The target is a winged helix-turn-helix domain-containing protein from Gemmiger.

Target sequence: MTTTEYQLFITLLDHSGHICSRNFLLASAWHITVPIQTRTVDVHIAKLRKKLDLGPDDLKTVMGRGYALSG

Starting minibinder: MSEVEMERILQALAAVMRYVKKGDLEEMYREMANYLKPEDLEAAKRVVAREMEKSGGRPSPIIVMREIVRAIMALRAAQQ

Predicted complex (target, then binder):
């Protein structure tokens, strides 16, 4: 578990019920404003899903928009 | 907050996902105690009790986790 996984989850929790774009998550959790590795967000989402046993209804992929924790 | 402490908090939150819907709160607290400092565990217990009451015994695990993190962060802010 890395500091980035924690910060990613905290960001999603703070915005639960709202869609967080990949760029927003990069800026908020990684402090990266240049999208060098945007798939990094996708990899970390997969790690969170596994670590916390989050199903599709808990941590949603919203096609073309980003990710959301249910409220 | 150190990387080790962040990891321990996430491990404790996994217990919420595993047990809160089942109502196995004693097992949940036993598992959380492996990871959380005593004061953090007590804050988490207060959150769980409050959310159980508000939801009629069926709280959202996501809301419980969110409120636990908020309670722990409030403790850290008060210690500065």
């Amino acid at each position: 578990m890395t500091t980035t996984e924690y910060q990613l989850f905290i960001t999603l929790l703070d915005h639960s019920g709202h869609i967080c774009s990949r760029n927003f998550l990069l800026a908020s959790a990684w402090h990266i404003t240049v999208p060098i590795q945007t798939r990094t967000v996708d990899v970390h989402i997969a790690k969170l899903r596994k670590k916390l046993d989050l199903g599709p209804d808990d941590l949603k992929t919203v096609m073309g928009r980003g990710y959301a924790l249910s409220g | 907050m150190s990387e080790v402490e962040m990891e321990r908090i996430l491990q404790a939150l996994a217990a919420v996902m595993r047990y809160v819907k089942k109502g196995d709160l004693e097992e949940m607290y036993r598992e959380m105690a492996n990871y959380l400092k005593p004061e953090d565990l007590e804050a988490a217990k207060r959150v769980v009790a409050r959310e159980m009451e508000k939801s009629g015994g069926r709280p959202s695990p996501i809301i419980v986790m969110r409120e636990i993190v908020r309670a722990i962060m409030a403790l850290r802010a008060a210690q500065q």

All structures and binding outcomes here were computed, not measured.

Round 1 changed the binder's first helix, with M to L at position 6 and L to F at position 13. M6 had rested on target T3 and Y6, and L13 on target F9. Predicted binding was weaker than for the starting design. L6 kept only target Y6, while F13 still met target F9. The bulkier ring may have fitted less well, though either mutation could have been responsible.

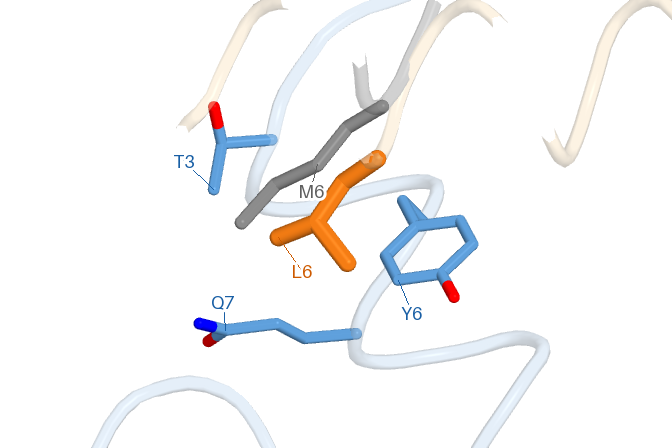
M to L at position 6 near target T3, Y6 and Q7, with the old side chain gray, the new one orange and target residues blue. These views use one predicted model apiece and draw its polar contacts as dashes; some don't hold up in repeat predictions, and the text doesn't count them.

Round 2 tried E to H at position 7 and L to I at position 10. E7 had formed a salt bridge with target K51, and L10 had lain against target Y6 and F9. The model expected binding to fall. H7 traded its bridge for a backbone hydrogen bond to target M1. I10 added target M1 and L52, but binder I9 and L13 lost their aromatic partners, suggesting disturbed packing along the helix.

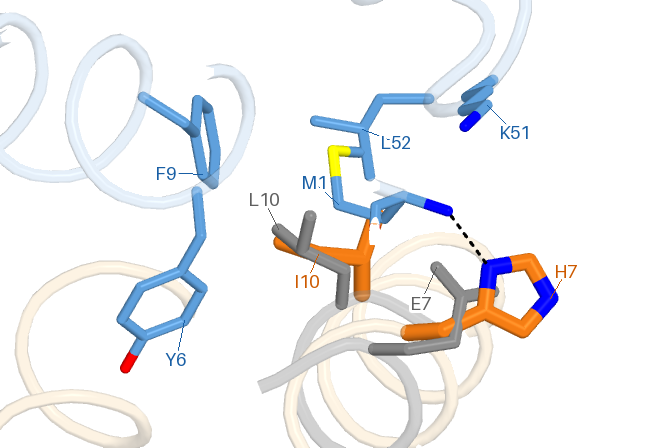
L to I at position 10 and E to H at position 7, with target M1, Y6, F9, K51 and L52.

Round 3 made M to K at position 6 and E to A at position 7, replacing the residues that met target T3, Y6 and K51. The change was predicted to be about neutral and was not kept. K6 still leaned on target Y6, probably through its long hydrocarbon stem, and A7 had no lasting contact. The bridge to target K51 therefore looked dispensable.

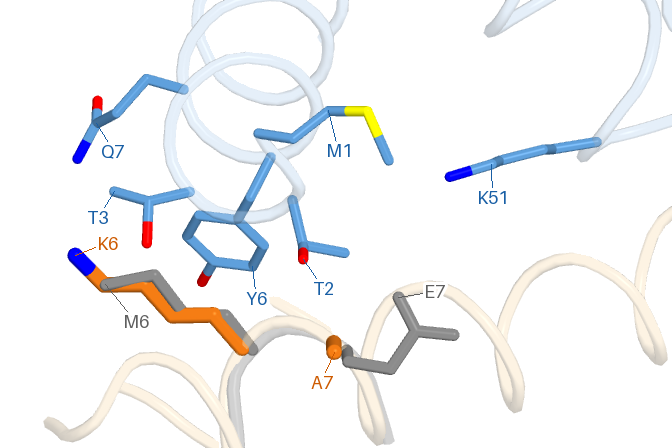
M to K at position 6 and E to A at position 7, with target T3, Y6, K51 and nearby residues.

Round 4 combined M to V at position 6, beside target T3 and Y6, with M to G at position 17, which had covered target L54. The modelled variant seemed a weaker binder. V6 held only target Y6, G17 merely grazed target L52 and D53, and binder I9 and L10 each lost an aromatic contact. Glycine removes a greasy side chain and loosens helices, so it plausibly contributed.

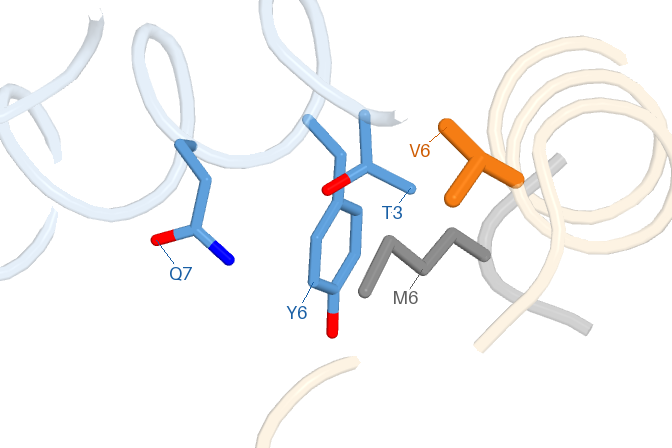
M to V at position 6, with target T3, Y6 and Q7.

Round 5 paired L to I at position 13, against target F9, with S to Y at position 60, a loop residue that had just brushed target G71. Predicted affinity decreased. I13 still reached target F9, and Y60 found no stable partner. The contacts offered little explanation, though isoleucine suits a helix less well than leucine.

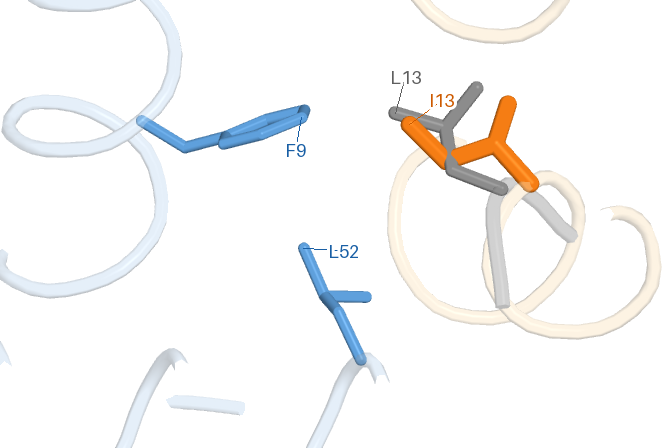
L to I at position 13, with target F9 and L52.

Round 6 changed the binder's fourth helix, with I to P at position 62 and I to Y at position 63. These had touched target L69 and G71, respectively. Introducing the pair was predicted to lower binding. P62 sat against target S16 and G71, while Y63 held nothing consistently. Giving up both isoleucines' hydrophobic contacts was a possible cause.

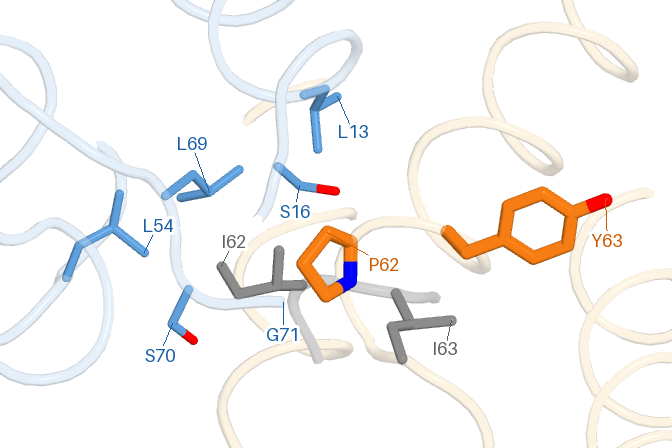
I to P at position 62 and I to Y at position 63, with target S16, L69, G71 and neighbors.

Round 7 made one mutation, M to R at position 73, where methionine had only skimmed target Y6. Predicted binding was stronger than that of the best design so far, and the mutation was carried forward. R73 formed a salt bridge with target D14. A long, positive side chain apparently put an underused position to work.

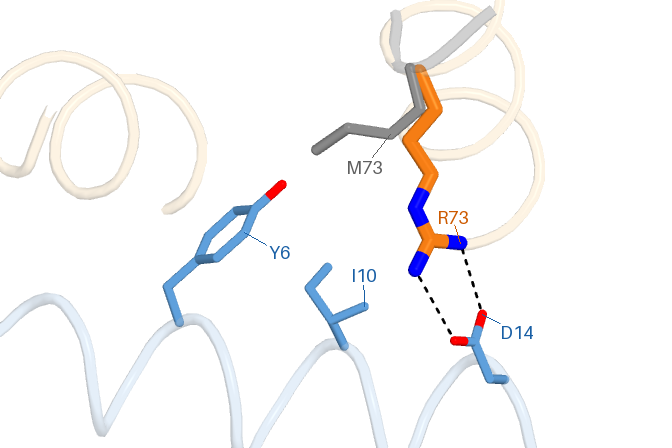
M to R at position 73, with target Y6, I10 and D14.

Round 8 tried L to V at position 13 and I to F at position 62, whose partners had been target F9 and L69. The model expected binding to fall sharply. V13 hardly reached target F9, and binder I9, L10 and M17 each lost a contact. F62 spread across target L13, D58, L69 and S70, which apparently could not offset the thinner packing along the first helix.

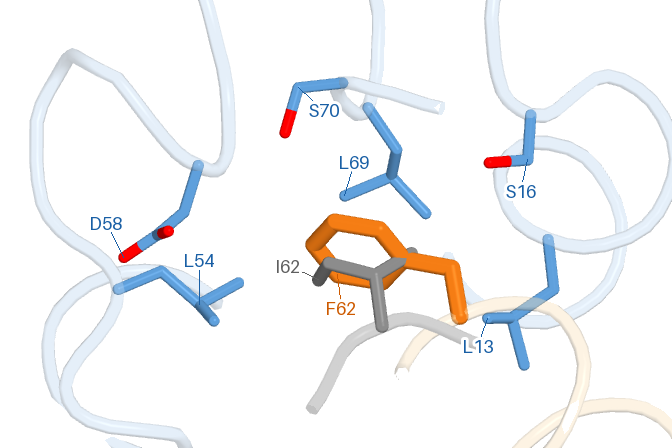
I to F at position 62, with target L13, D58, L69, S70 and neighbors.

Round 9 made V to A at position 69 and R to K at position 70. V69 had pressed on target I10, while R70 had no consistent partner. The change helped predicted binding, and both mutations were kept. A69 only lightly touched target I10 and L13, as K70 did target D14. The contacts did not explain the gain, although alanine's preference for helices might have helped.

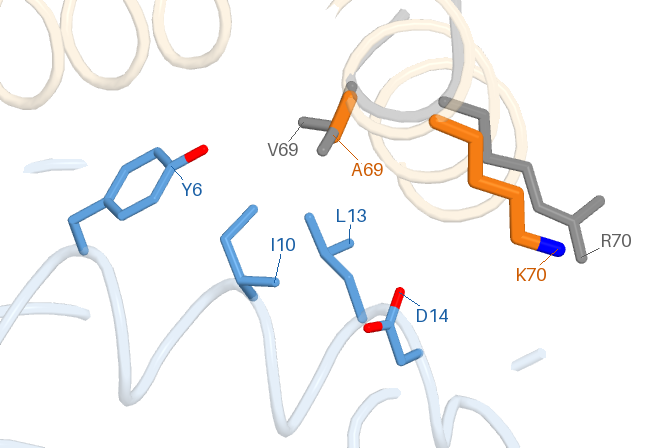
V to A at position 69 and R to K at position 70, with target Y6, I10, L13 and D14.

Round 10 combined M to I at position 6, next to target T3 and Y6, with M to P at position 17, over target L54. In the model, this seemed a much weaker binder. I6 retained only target Y6, and P17 left target L54, scarcely meeting target L52 and D53. Like glycine earlier, proline probably sacrificed both hydrophobic reach and helix stability.

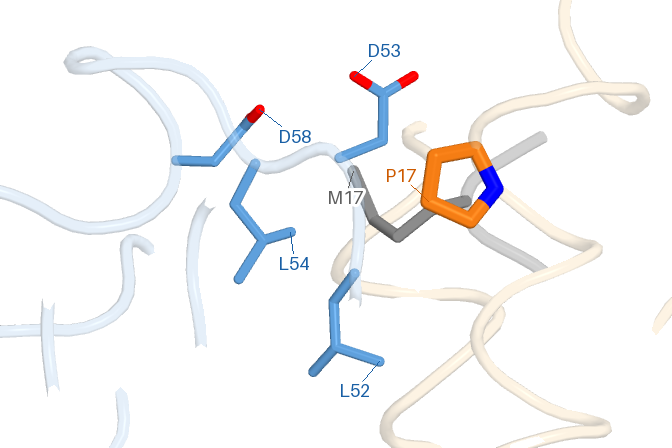
M to P at position 17, with target L52, D53, L54 and D58.

Round 11 made A to G at position 14 and R to Q at position 66. A14 had nestled against target L52, while R66 had lain on target L13 and hydrogen-bonded to target S16. Predicted affinity decreased greatly. G14 nearly lost target L52, and Q66 swapped arginine's contacts for a hydrogen bond to the backbone of target L13. Either shortened side chain could have cost binding.

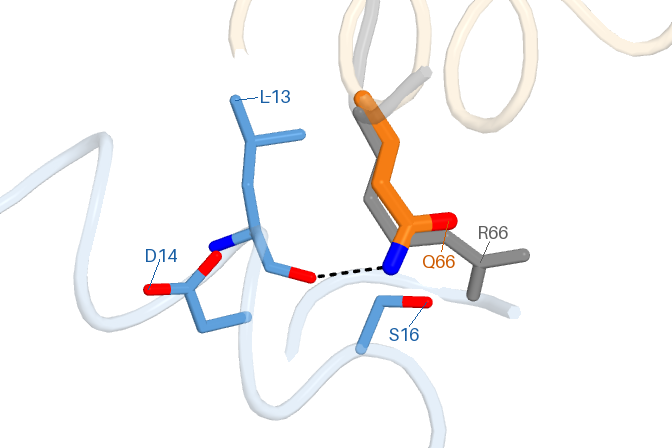
R to Q at position 66, with target L13, D14 and S16.

Round 12 revisited L to I at position 13, beside target F9, now with S to N at position 60, at the fringe of target G71. These were predicted to lower binding substantially. N60 remained marginal, I13 drew back from target F9, and binder M65 lost target L13. Leucine's shape likely suited this spot better, though position 13 was never changed alone.

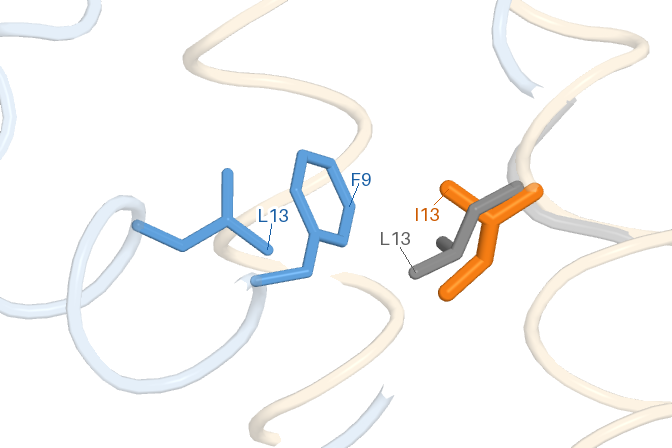
L to I at position 13, with target F9 and L13.

Round 13 tried M to F at position 6, against target T3 and Y6, and I to H at position 62, against target L69. Predicted binding was far weaker than that of the best design so far. F6 kept both partners, and H62 kept target L69 while hydrogen-bonding to the backbone of target S70 and G71. The added contacts did not explain the drop, but rigid rings may have been harder to accommodate.

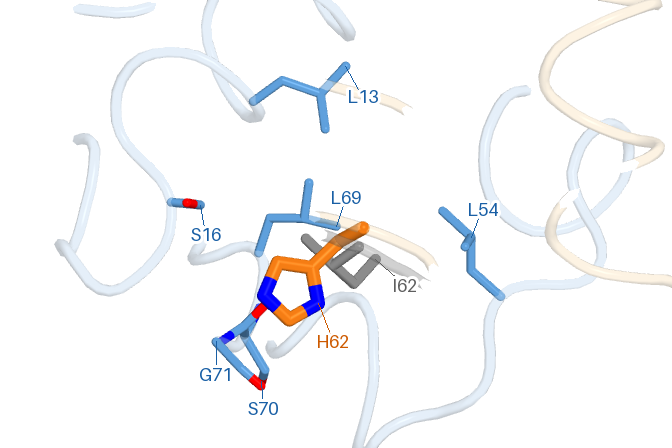
I to H at position 62, with target L69, S70, G71 and neighbors.

Round 14 made M to N at position 6, by target T3 and Y6, and R to V at position 66, by target L13 and S16. The model expected a steep fall in binding. N6 touched only target Y6, and binder I62 shifted from target L69 to D58. V66 stayed on target L13 but could not hydrogen-bond to target S16, a likely part of the cost.

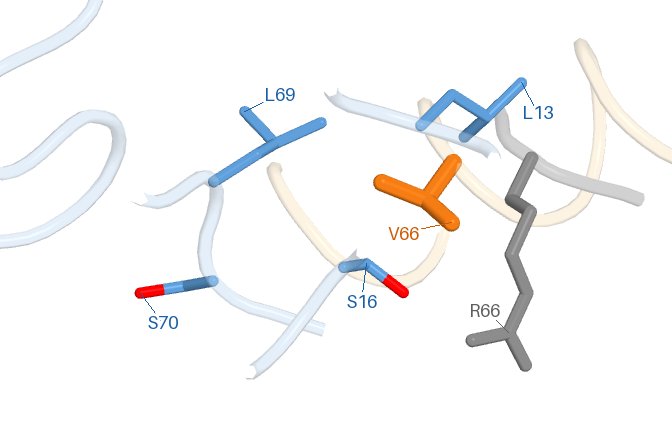
R to V at position 66, with target L13, S16, L69 and S70.

Round 15 tested R to W at position 66 alone, again replacing the partner of target L13 and S16. The change hurt predicted binding badly. W66 still covered target L13 but hydrogen-bonded to target D14 instead, and binder M65 lost target L13. All three replacements had given up target S16, suggesting that arginine's reach and polar tip mattered, perhaps along with its charge.

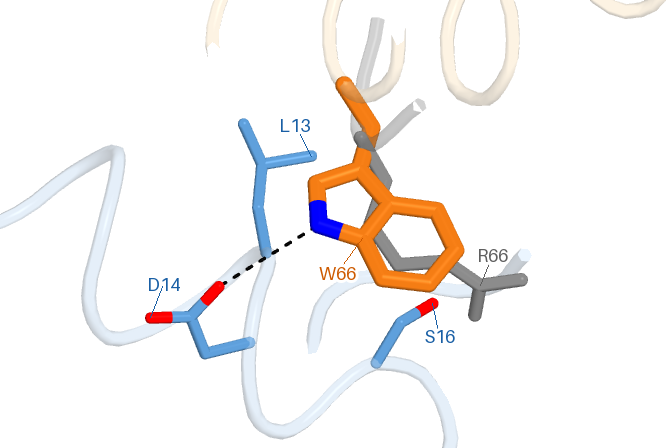
R to W at position 66, with target L13, D14 and S16.

Round 16 made A to V at position 12 in the first helix and E to R at position 31 in the second. Neither original residue had a stable target contact. The modelled variant seemed a stronger binder, and both mutations were kept. V12 and R31 also stayed off the interface, but binder K21 gained a salt bridge with target D58, which binder I62 now touched too. The effect was presumably indirect, through helix positioning or overall charge.

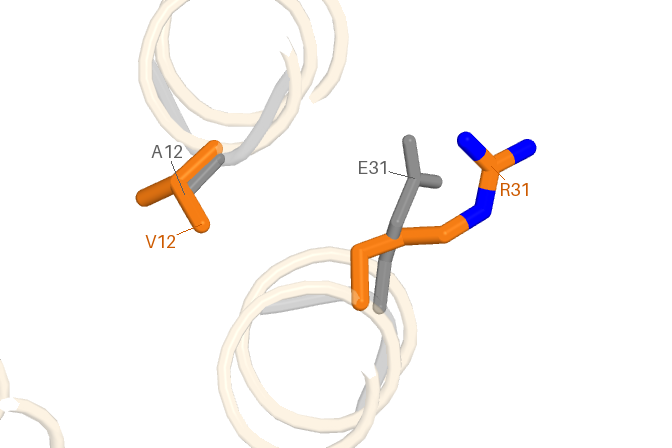
A to V at position 12 and E to R at position 31, with no target residue close enough to draw.

Round 17 tried M to L at position 1, which had rested on target Y6, and E to R at position 3, which had hydrogen-bonded to target T3. Predicted affinity decreased. L1 kept target Y6, while R3 touched target T3 without the hydrogen bond, a plausible but unproven cause.

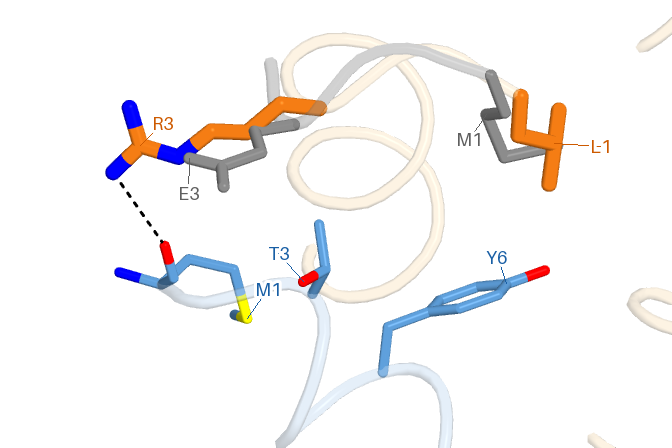
E to R at position 3 and M to L at position 1, with target M1, T3 and Y6.

The overall best came from round 16, with far better predicted binding than the start and a confidently modelled interface. It carried A to V at position 12, E to R at 31, V to A at 69, R to K at 70 and M to R at 73.

Final sequence: MSEVEMERILQVLAAVMRYVKKGDLEEMYRRMANYLKPEDLEAAKRVVAREMEKSGGRPSPIIVMREIAKAIRALRAAQQ

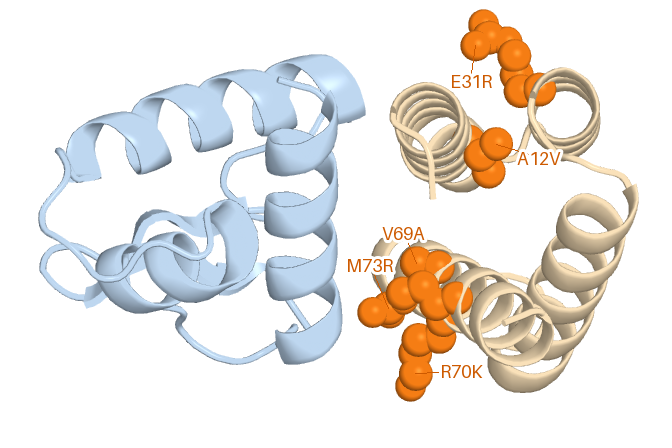
The final complex, with the target pale blue, the binder pale orange and side chains that differ from the start as orange spheres.

For this target, the predictions favored a hydrophobic stripe on the binder's first helix: M6, I9, L10 and L13 over target Y6 and F9, then A14 and M17 over target L52 and L54. On the fourth helix, they favored hydrophobic I62 near target S70 and M65 on target F9 and L13. The clearest evidence, from single mutations, was for arginine at binder position 66, reaching target L13 and S16, and at 73, pairing with target D14. Binder K21 supplied another positive charge opposite target D58, whereas binder E7's salt bridge seemed optional.

The predictions argued against glycine or proline in the contacting helices, swapping out leucine at binder position 13, rings at 62, and replacing R66. Apart from R66, those warnings came from paired mutations and are less certain.